Mutating a minibinder against 6-carboxy-5,6,7,8-tetrahydropterin synthase

The binder covers a patch of strands and neighbouring loops on bacterial 6-carboxy-5,6,7,8-tetrahydropterin synthase. All structures and outcomes described here come from a structural model and, however plausible, remain unverified predictions.

Target sequence: MAPQPPDAQAPGHPVSTFDAGPSVPPVPSEPPGAGGHGHVATTRLEVVKSFRFEAAHLLPNVAESHKCRRLHGHSFAVDVHVRGPLGPVTGWVLDFADVAGAWEPVHELVDHRYLNEVPGLDNPTSEVLAVWIWDHLSPSLPGLAKVVVHETCTSAVVYERGSP

Starting binder, 71 residues: RKLRRAYILVKAKMKNGEIKELEMTYDYFDDEDADEFVEDDKYNKMFVRLFEDEHGIDEDDYVEKEIYLFQ

Predicted starting complex, target first:
């Protein structure tokens, strides 16, 4: 049983609303056909950890000479979603420190950088960035489900990858 | 989370005496300290790299640089 790591769970972005005392109607989404008493072993949960970084980029295809429109930077927020079975002993899907550990090399490559010179990001739209982040996280994060790159408080790119 | 906008100006004096400059916007979370954009070396290097790439130069091409913050 792993103890909770210290300072790993800084609340940057609350990503879920927890049910506080649910009197929710019984509309279960349990899949039919779960064998025997194995529903806990087949329960899958999706956990989210959020990260921030600072970066600049050249805006692609800006044709007009507006002093502020071609070139800018901003604070980025990224949500990393991991999905998997509930650990029968630990009670969690994974240690959030493992998500942070997978993020650390990505952070080193993008934080406070001019993204256009980062390998693979020569056209760094939020869409390209989401795919690029996925590719750098997935070798270290079995169960990676989504990468969400926030452009504003009201807009984001969600990337997920599935095999047909 | 809310984003605020700052305007950043990089100016540099080339070795031949010419002045080059670049204006950019920076959209930042409202819990960031905007004074860091001109005071923090990580931000400065980031803005300077954008400036250098835009002009096709590197640090050996200029003798002085300044970074300014506007609101």
């Amino acid at each position: 049983m792993a103890p909770q790591p210290p300072d790993a769970q800084a609340p940057g972005h609350p990503v879920s609303t927890f049910d506080a005392g649910p009197s929710v109607p019984p509309v279960p989404s349990e899949p039919p056909g779960a064998g025997g008493h194995g529903h806990v072993a087949t329960t899958r949960l999706e956990v989210v950890k959020s990260f921030r970084f600072e970066a600049a980029h050249l805006l692609p295809n800006v044709a007009e000479s507006h002093k502020c429109r071609r070139l800018h930077g901003h604070s980025f927020a990224v949500d990393v979603h991991v999905r998997g079975p509930l650990g029968p002993v630990t009670g969690w899907v994974l240690d959030f420190a493992d998500v942070a550990g997978a993020w650390e090399p990505v952070h080193e490559l993008v934080d406070h950088r001019y993204l256009n010179e980062v390998p693979g990001l020569d056209n760094p739209t939020s869409e390209v960035l989401a795919v690029w982040i996925w590719d750098h996280l997935s070798p270290s994060l079995p169960g990676l489900a989504k990468v969400v790159v926030h452009e504003t408080c009201t807009s984001a790119v969600v990337y997920e990858r599935g095999s047909p | 989370r809310k984003l605020r906008r700052a305007y950043i100006l990089v100016k540099a004096k080339m070795k031949n005496g010419e002045i080059k400059e670049l204006e950019m916007t920076y959209d930042y979370f409202d819990d960031e300290d905007a004074d860091e954009f001109v005071e923090d070396d990580k931000y400065n290097k980031m803005f300077v790299r954008l400036f250098e790439d835009e002009h096709g130069i590197d640090e050996d091409d200029y003798v002085e640089k300044e970074i300014y913050l506007f609101q």

At the outset, the binder's second strand runs alongside the target's Gly73 to Ser75, while its second helix lies over the target's Leu71, His112 and Tyr114. Each round mutates the current lead and is judged against it. Mutated positions always belong to the binder.

The first round changes arginine 5 to methionine and leucine 50 to alanine, and predicted binding moves upward. Position 5, on the first strand, makes no steady contact either way. On the helix, Ala50 still packs against the target's Leu71 and Tyr114, so a methyl group may suit this space, though some strand contacts are lost. Both mutations enter the current lead.

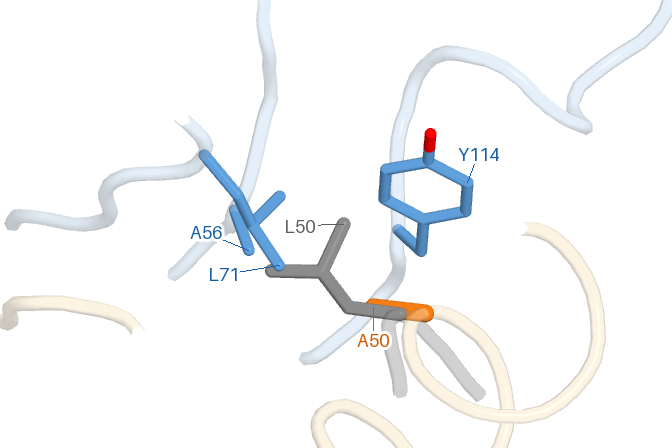
Leucine 50 to alanine, with the old side chain gray, the new one orange, and the target's Ala56, Leu71 and Tyr114 blue. Dashes in these pictures mark polar contacts in a single prediction; the discussion ignores those that don't recur across predictions.

With aspartate 27 to serine and tyrosine 43 to valine, the modelled hold on the target is much weaker. Ser27 keeps the strand's backbone hydrogen bond to the target's Gly73. On the helix, Tyr43 hydrogen-bonds to the target's Glu54 and packs against it and His112, whereas valine only grazes His112. That lost reach is the likelier cause.

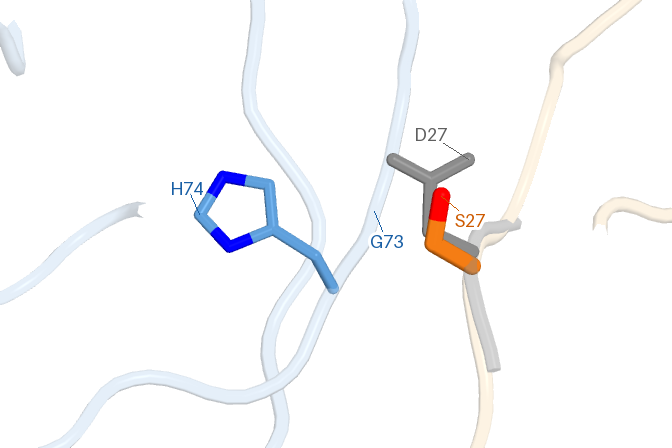
Aspartate 27 to serine beside the target's Gly73 and His74.

The variant with leucine 22 to valine and phenylalanine 29 to tyrosine is predicted to bind better. Both lie on the second strand. Val22 still packs against the target's Leu71, and Tyr29 gives up a faint touch on its Cys153. The contacts do not explain the gain, but both mutations are carried forward.

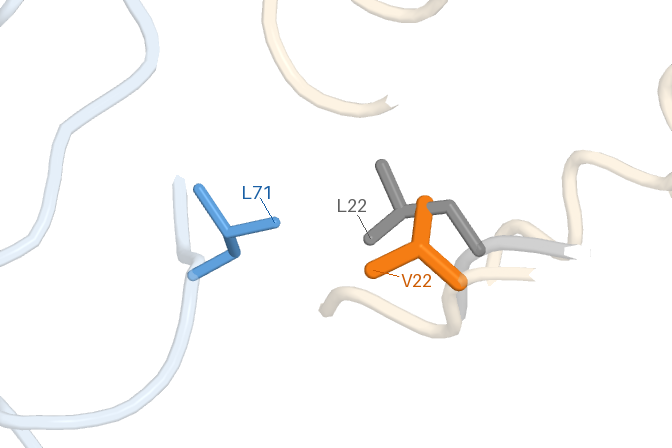
Leucine 22 to valine beside the target's Leu71.

In this binder, lysine 42 to proline with methionine 46 to glutamine sharply reduces predicted binding, leaving no reliable pose. In the current lead, Lys42 rests on the target's His112, and Met46 fits among its Ala55, Ala56, His112 and Arg113. Proline may distort the helix, and glutamine brings a polar amide where a nonpolar side chain packed.

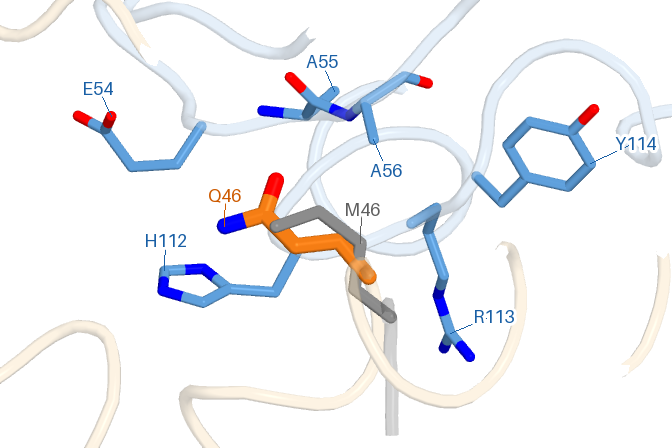
Methionine 46 to glutamine among the target's Ala55, Ala56, His112 and Arg113.

Next come glutamate 23 to aspartate, arginine 49 to lysine and alanine 50 to glutamine. Predicted affinity worsens greatly, and the binder cannot be placed with confidence. Glu23 only brushes the target's Leu71, so suspicion falls on the helix. Lysine may reproduce Arg49's salt bridge to the target's Glu117 poorly, and glutamine may be too large and polar for alanine's place.

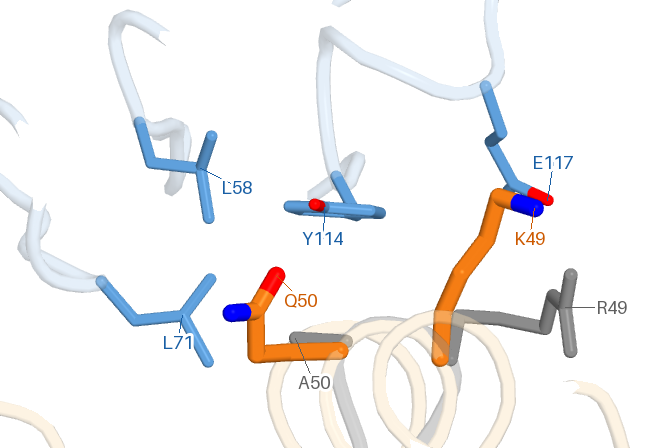
Alanine 50 to glutamine and arginine 49 to lysine, laid onto the earlier pose near the target's Leu71, Tyr114 and Glu117.

For aspartate 27 to threonine, methionine 46 to asparagine and aspartate 53 to isoleucine, predicted binding falls steeply. The pose shifts, although Thr27 maintains strand pairing. Asn46 gains a backbone hydrogen bond to the target's His112 but no longer reaches its Ala56, and Ile53 loses aspartate's hydrogen bond to its Tyr114. Either helix change could be costly.

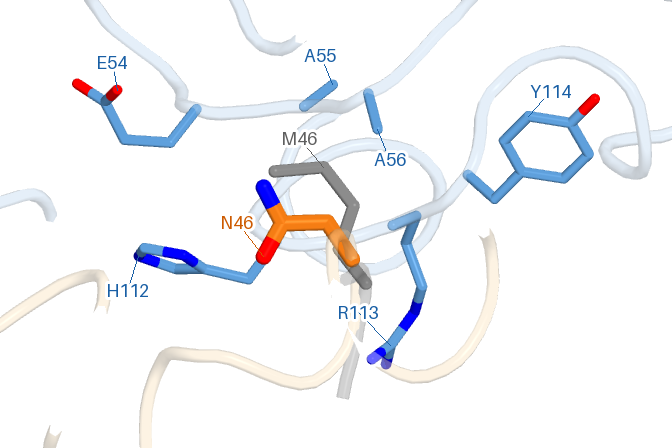
Methionine 46 to asparagine near the target's Ala55, Ala56 and His112, with the old binder laid onto the new pose.

With threonine 25 to isoleucine and methionine 46 to isoleucine, the computed hold is far weaker, and no dependable pose emerges. Thr25 bonds through its backbone to the target's Leu71 and Gly73, which isoleucine could in principle also do. At 46, hydrophobicity alone may not suffice, since a branched side chain lacks methionine's length and flexibility.

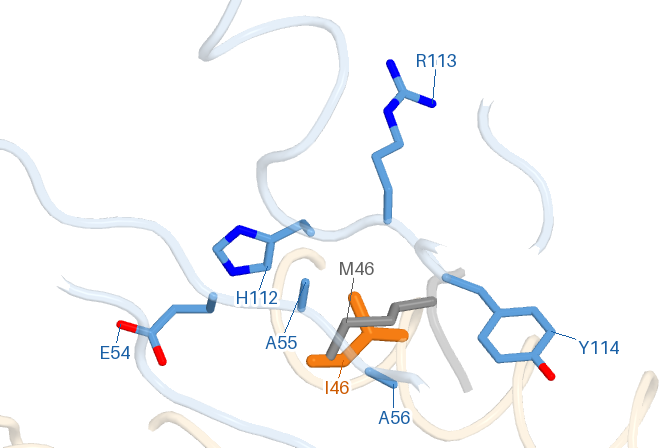
Methionine 46 to isoleucine among the target's Ala55, Ala56, His112 and Arg113.

The variant carrying threonine 25 to tyrosine and aspartate 27 to glutamate is expected to bind worse. Glu27 retains aspartate's contacts. Tyr25 reaches Pro6 and Asp7 near the target's amino terminus, but loses the backbone bond to its Leu71 as the pose shifts. The new contacts seem a poor exchange for the original strand pairing.

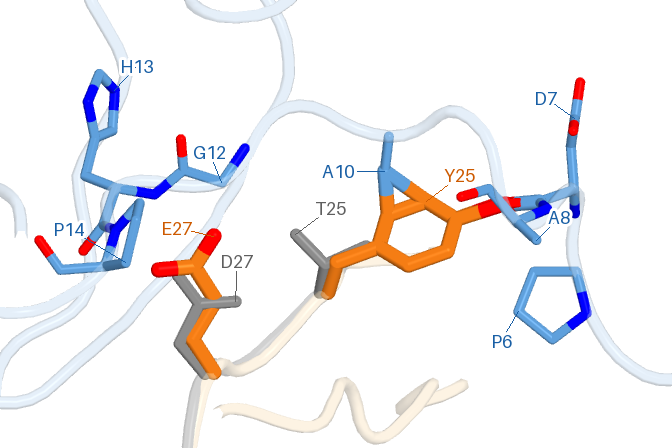
Threonine 25 to tyrosine and aspartate 27 to glutamate, with the target's Pro6 and Asp7 and the old binder laid onto the new pose.

Combining tyrosine 43 to aspartate with alanine 50 to serine greatly reduces modelled binding. Ser50 keeps alanine's contacts, but Asp43 loses the packing against the target's Glu54 and His112. A short acidic side chain probably cannot bridge that gap and may be repelled by the glutamate.

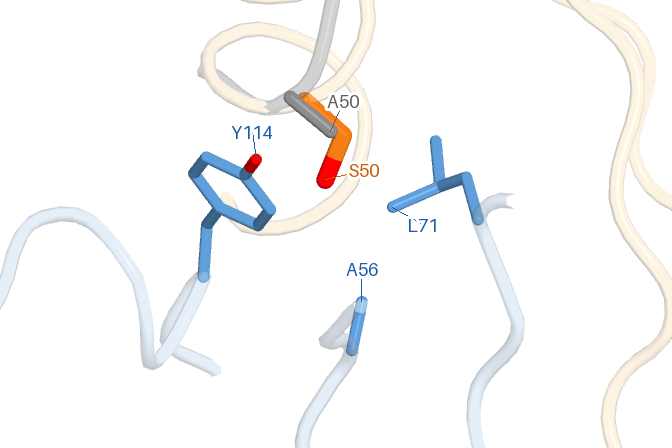
Alanine 50 to serine beside the target's Ala56, Leu71 and Tyr114.

The next round takes glutamate 23 to lysine and methionine 46 to lysine. Predicted affinity is much worse, with no credible pose. Position 23 has little contact to lose. Lysine at 46 has methionine's reach, but would bring positive charge into a packed site beside the target's His112 and Arg113, a plausible penalty.

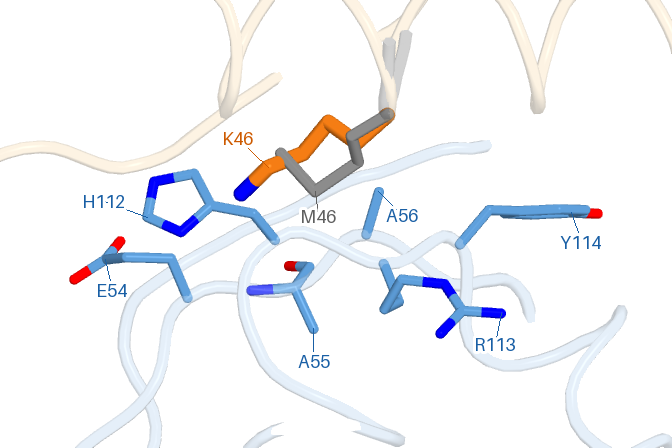
Methionine 46 to lysine, laid onto the earlier pose near the target's Ala56, His112 and Arg113.

For glutamate 23 to aspartate, lysine 45 to arginine and aspartate 53 to tyrosine, predicted binding rises. Position 23 still only brushes the target, and 45 makes no steady contact. Tyr53 gives up aspartate's hydrogen bond to the target's Tyr114, but packs across its Tyr114, Asn116 and Glu117 and bonds to the Asn116 backbone. The binder's Glu54 now hydrogen-bonds to that Tyr114 and packs against the target's Leu71. This broader coverage may explain the gain, and all three mutations join the current lead.

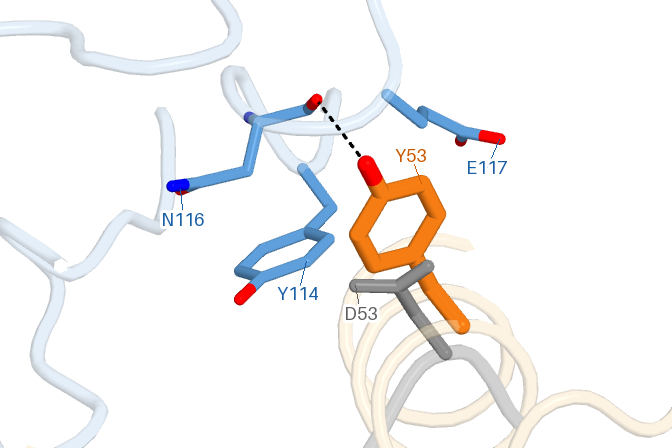
Aspartate 53 to tyrosine against the target's Tyr114, Asn116 and Glu117.

With tyrosine 26 to serine, tyrosine 43 to asparagine and tyrosine 53 to leucine, the predicted hold is far weaker and the pose uncertain. In the current lead, Tyr26 lies over the target's Gly73 and His74, hydrogen-bonding to its Glu54 and the His74 backbone. Serine is probably too short to do so, but with three interface rings removed together, the blame cannot be divided.

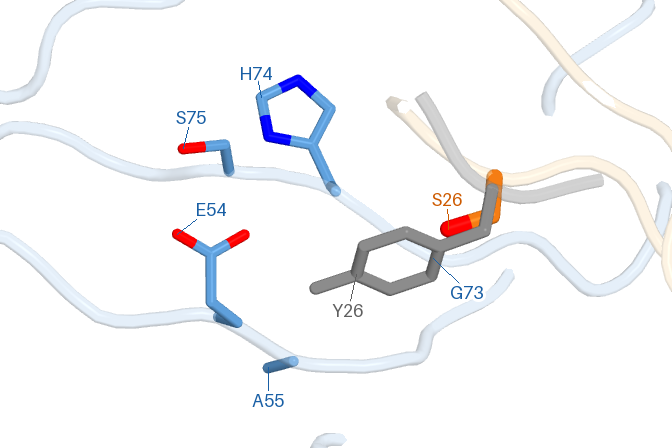
Tyrosine 26 to serine near the target's Glu54, Gly73 and His74.

The variant with lysine 42 to asparagine and tyrosine 53 to asparagine is predicted to bind about as well, so the current lead stands. Asn42 still packs against the target's His112. Asn53 keeps contact with its Tyr114 and hydrogen-bonds to its Glu117, while the binder's Tyr43 gains a bond to the target's Glu54. These may offset the contacts lost, suggesting that position 53 does not require a ring.

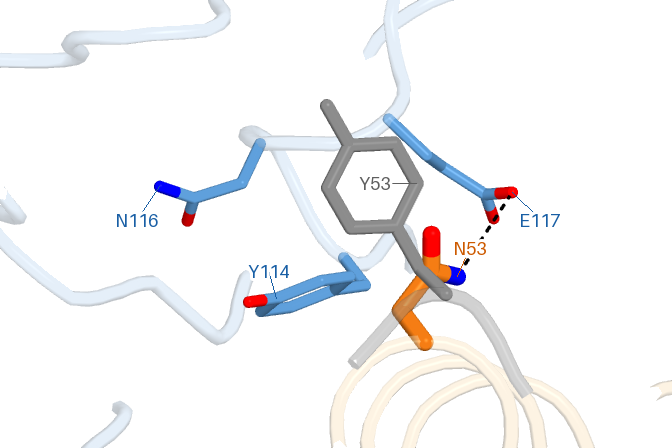
Tyrosine 53 to asparagine beside the target's Tyr114, Asn116 and Glu117.

Together, methionine 24 to tryptophan, aspartate 31 to isoleucine and alanine 50 to tyrosine sharply reduce computed binding, and no trustworthy pose is found. Asp31, in a loop, has no steady contact. Met24 and Ala50 both pack against the target's Leu71, so two bulky rings may overcrowd that spot.

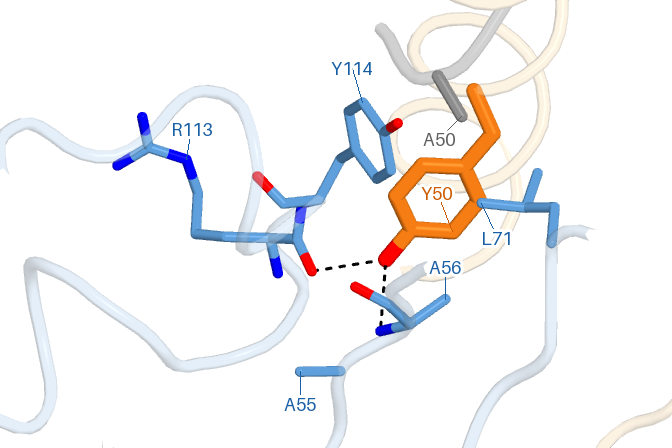
Alanine 50 to tyrosine near the target's Ala56, Leu71 and Tyr114.

On changing tyrosine 53 to isoleucine and glutamate 54 to aspartate, predicted affinity worsens. Ile53 packs against the target's Tyr114 and Glu117 but loses its Asn116. The shorter Asp54 still touches the target's Leu71 but no longer reaches its Tyr114. Both positions give up hydrogen bonds, which may account for the decline.

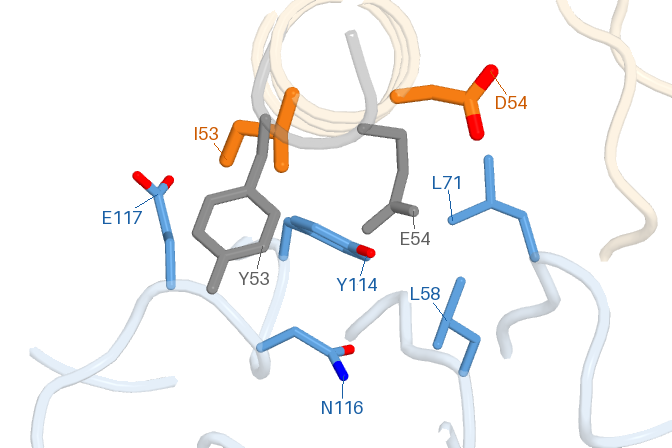
Tyrosine 53 to isoleucine and glutamate 54 to aspartate near the target's Leu71, Tyr114 and Asn116.

For arginine 1 to lysine and methionine 24 to phenylalanine, predicted binding is essentially level. Position 1 has no steady contact either way. Phe24 keeps the packing on the target's Leu71 and adds its Ala56 as the pose shifts. A ring thus appears tolerated here without clear benefit, and neither mutation is retained.

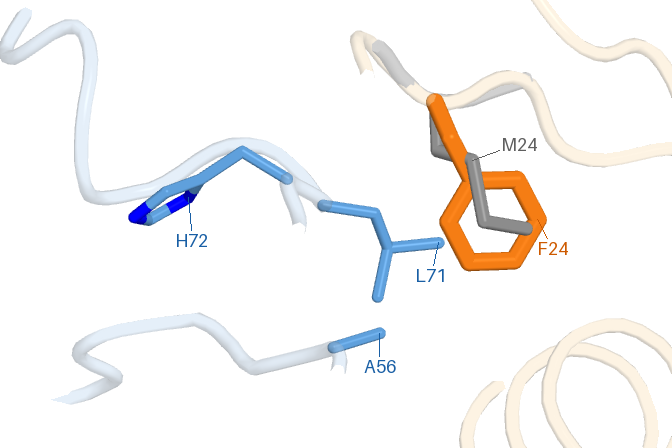
Methionine 24 to phenylalanine beside the target's Ala56, Leu71 and His72.

The best design is the one from round eleven, with a confidently modelled interface and far better predicted binding than the start. It carries Met5, Val22, Asp23, Tyr29, Arg45, Ala50 and Tyr53.

Final sequence: RKLRMAYILVKAKMKNGEIKEVDMTYDYYDDEDADEFVEDDKYNRMFVRAFEYEHGIDEDDYVEKEIYLFQ

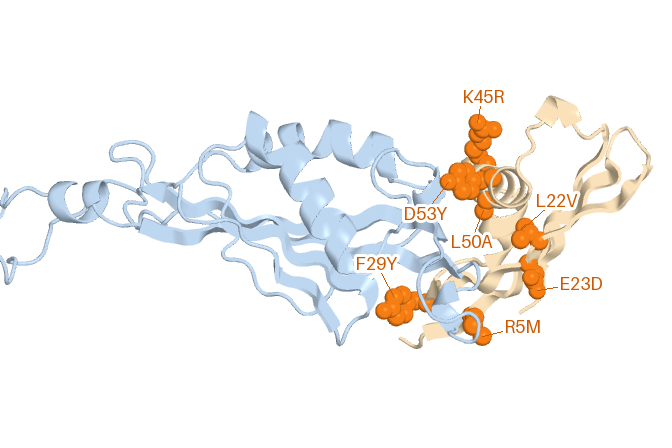
The final complex, with the target pale blue, the binder pale orange and side chains that differ from the start as orange spheres.

Since every round combines mutations, individual preferences remain inferences. The predictions favor a strand whose residues 25 and 27 pair through the backbone with the target's Leu71 and Gly73, with Tyr26 and Tyr43 reaching the target's Glu54. On the helix, they favor the long, flexible, uncharged Met46 among the target's Ala55, Ala56, His112 and Arg113, and the small, nonpolar Ala50 against its Leu71 and Tyr114. Nonpolar side chains at 22 and 24 also cover that leucine.

Further along the helix, the predictions favor Arg49 opposite the target's Glu117, a hydrogen-bonding residue such as tyrosine or asparagine at 53, and a glutamate at 54 long enough to reach the target's Tyr114. They argue against shortening the tyrosines at 26 and 43, placing polar, charged or branched residues at 46, adding bulk at 25 or 50, and putting proline in the helix.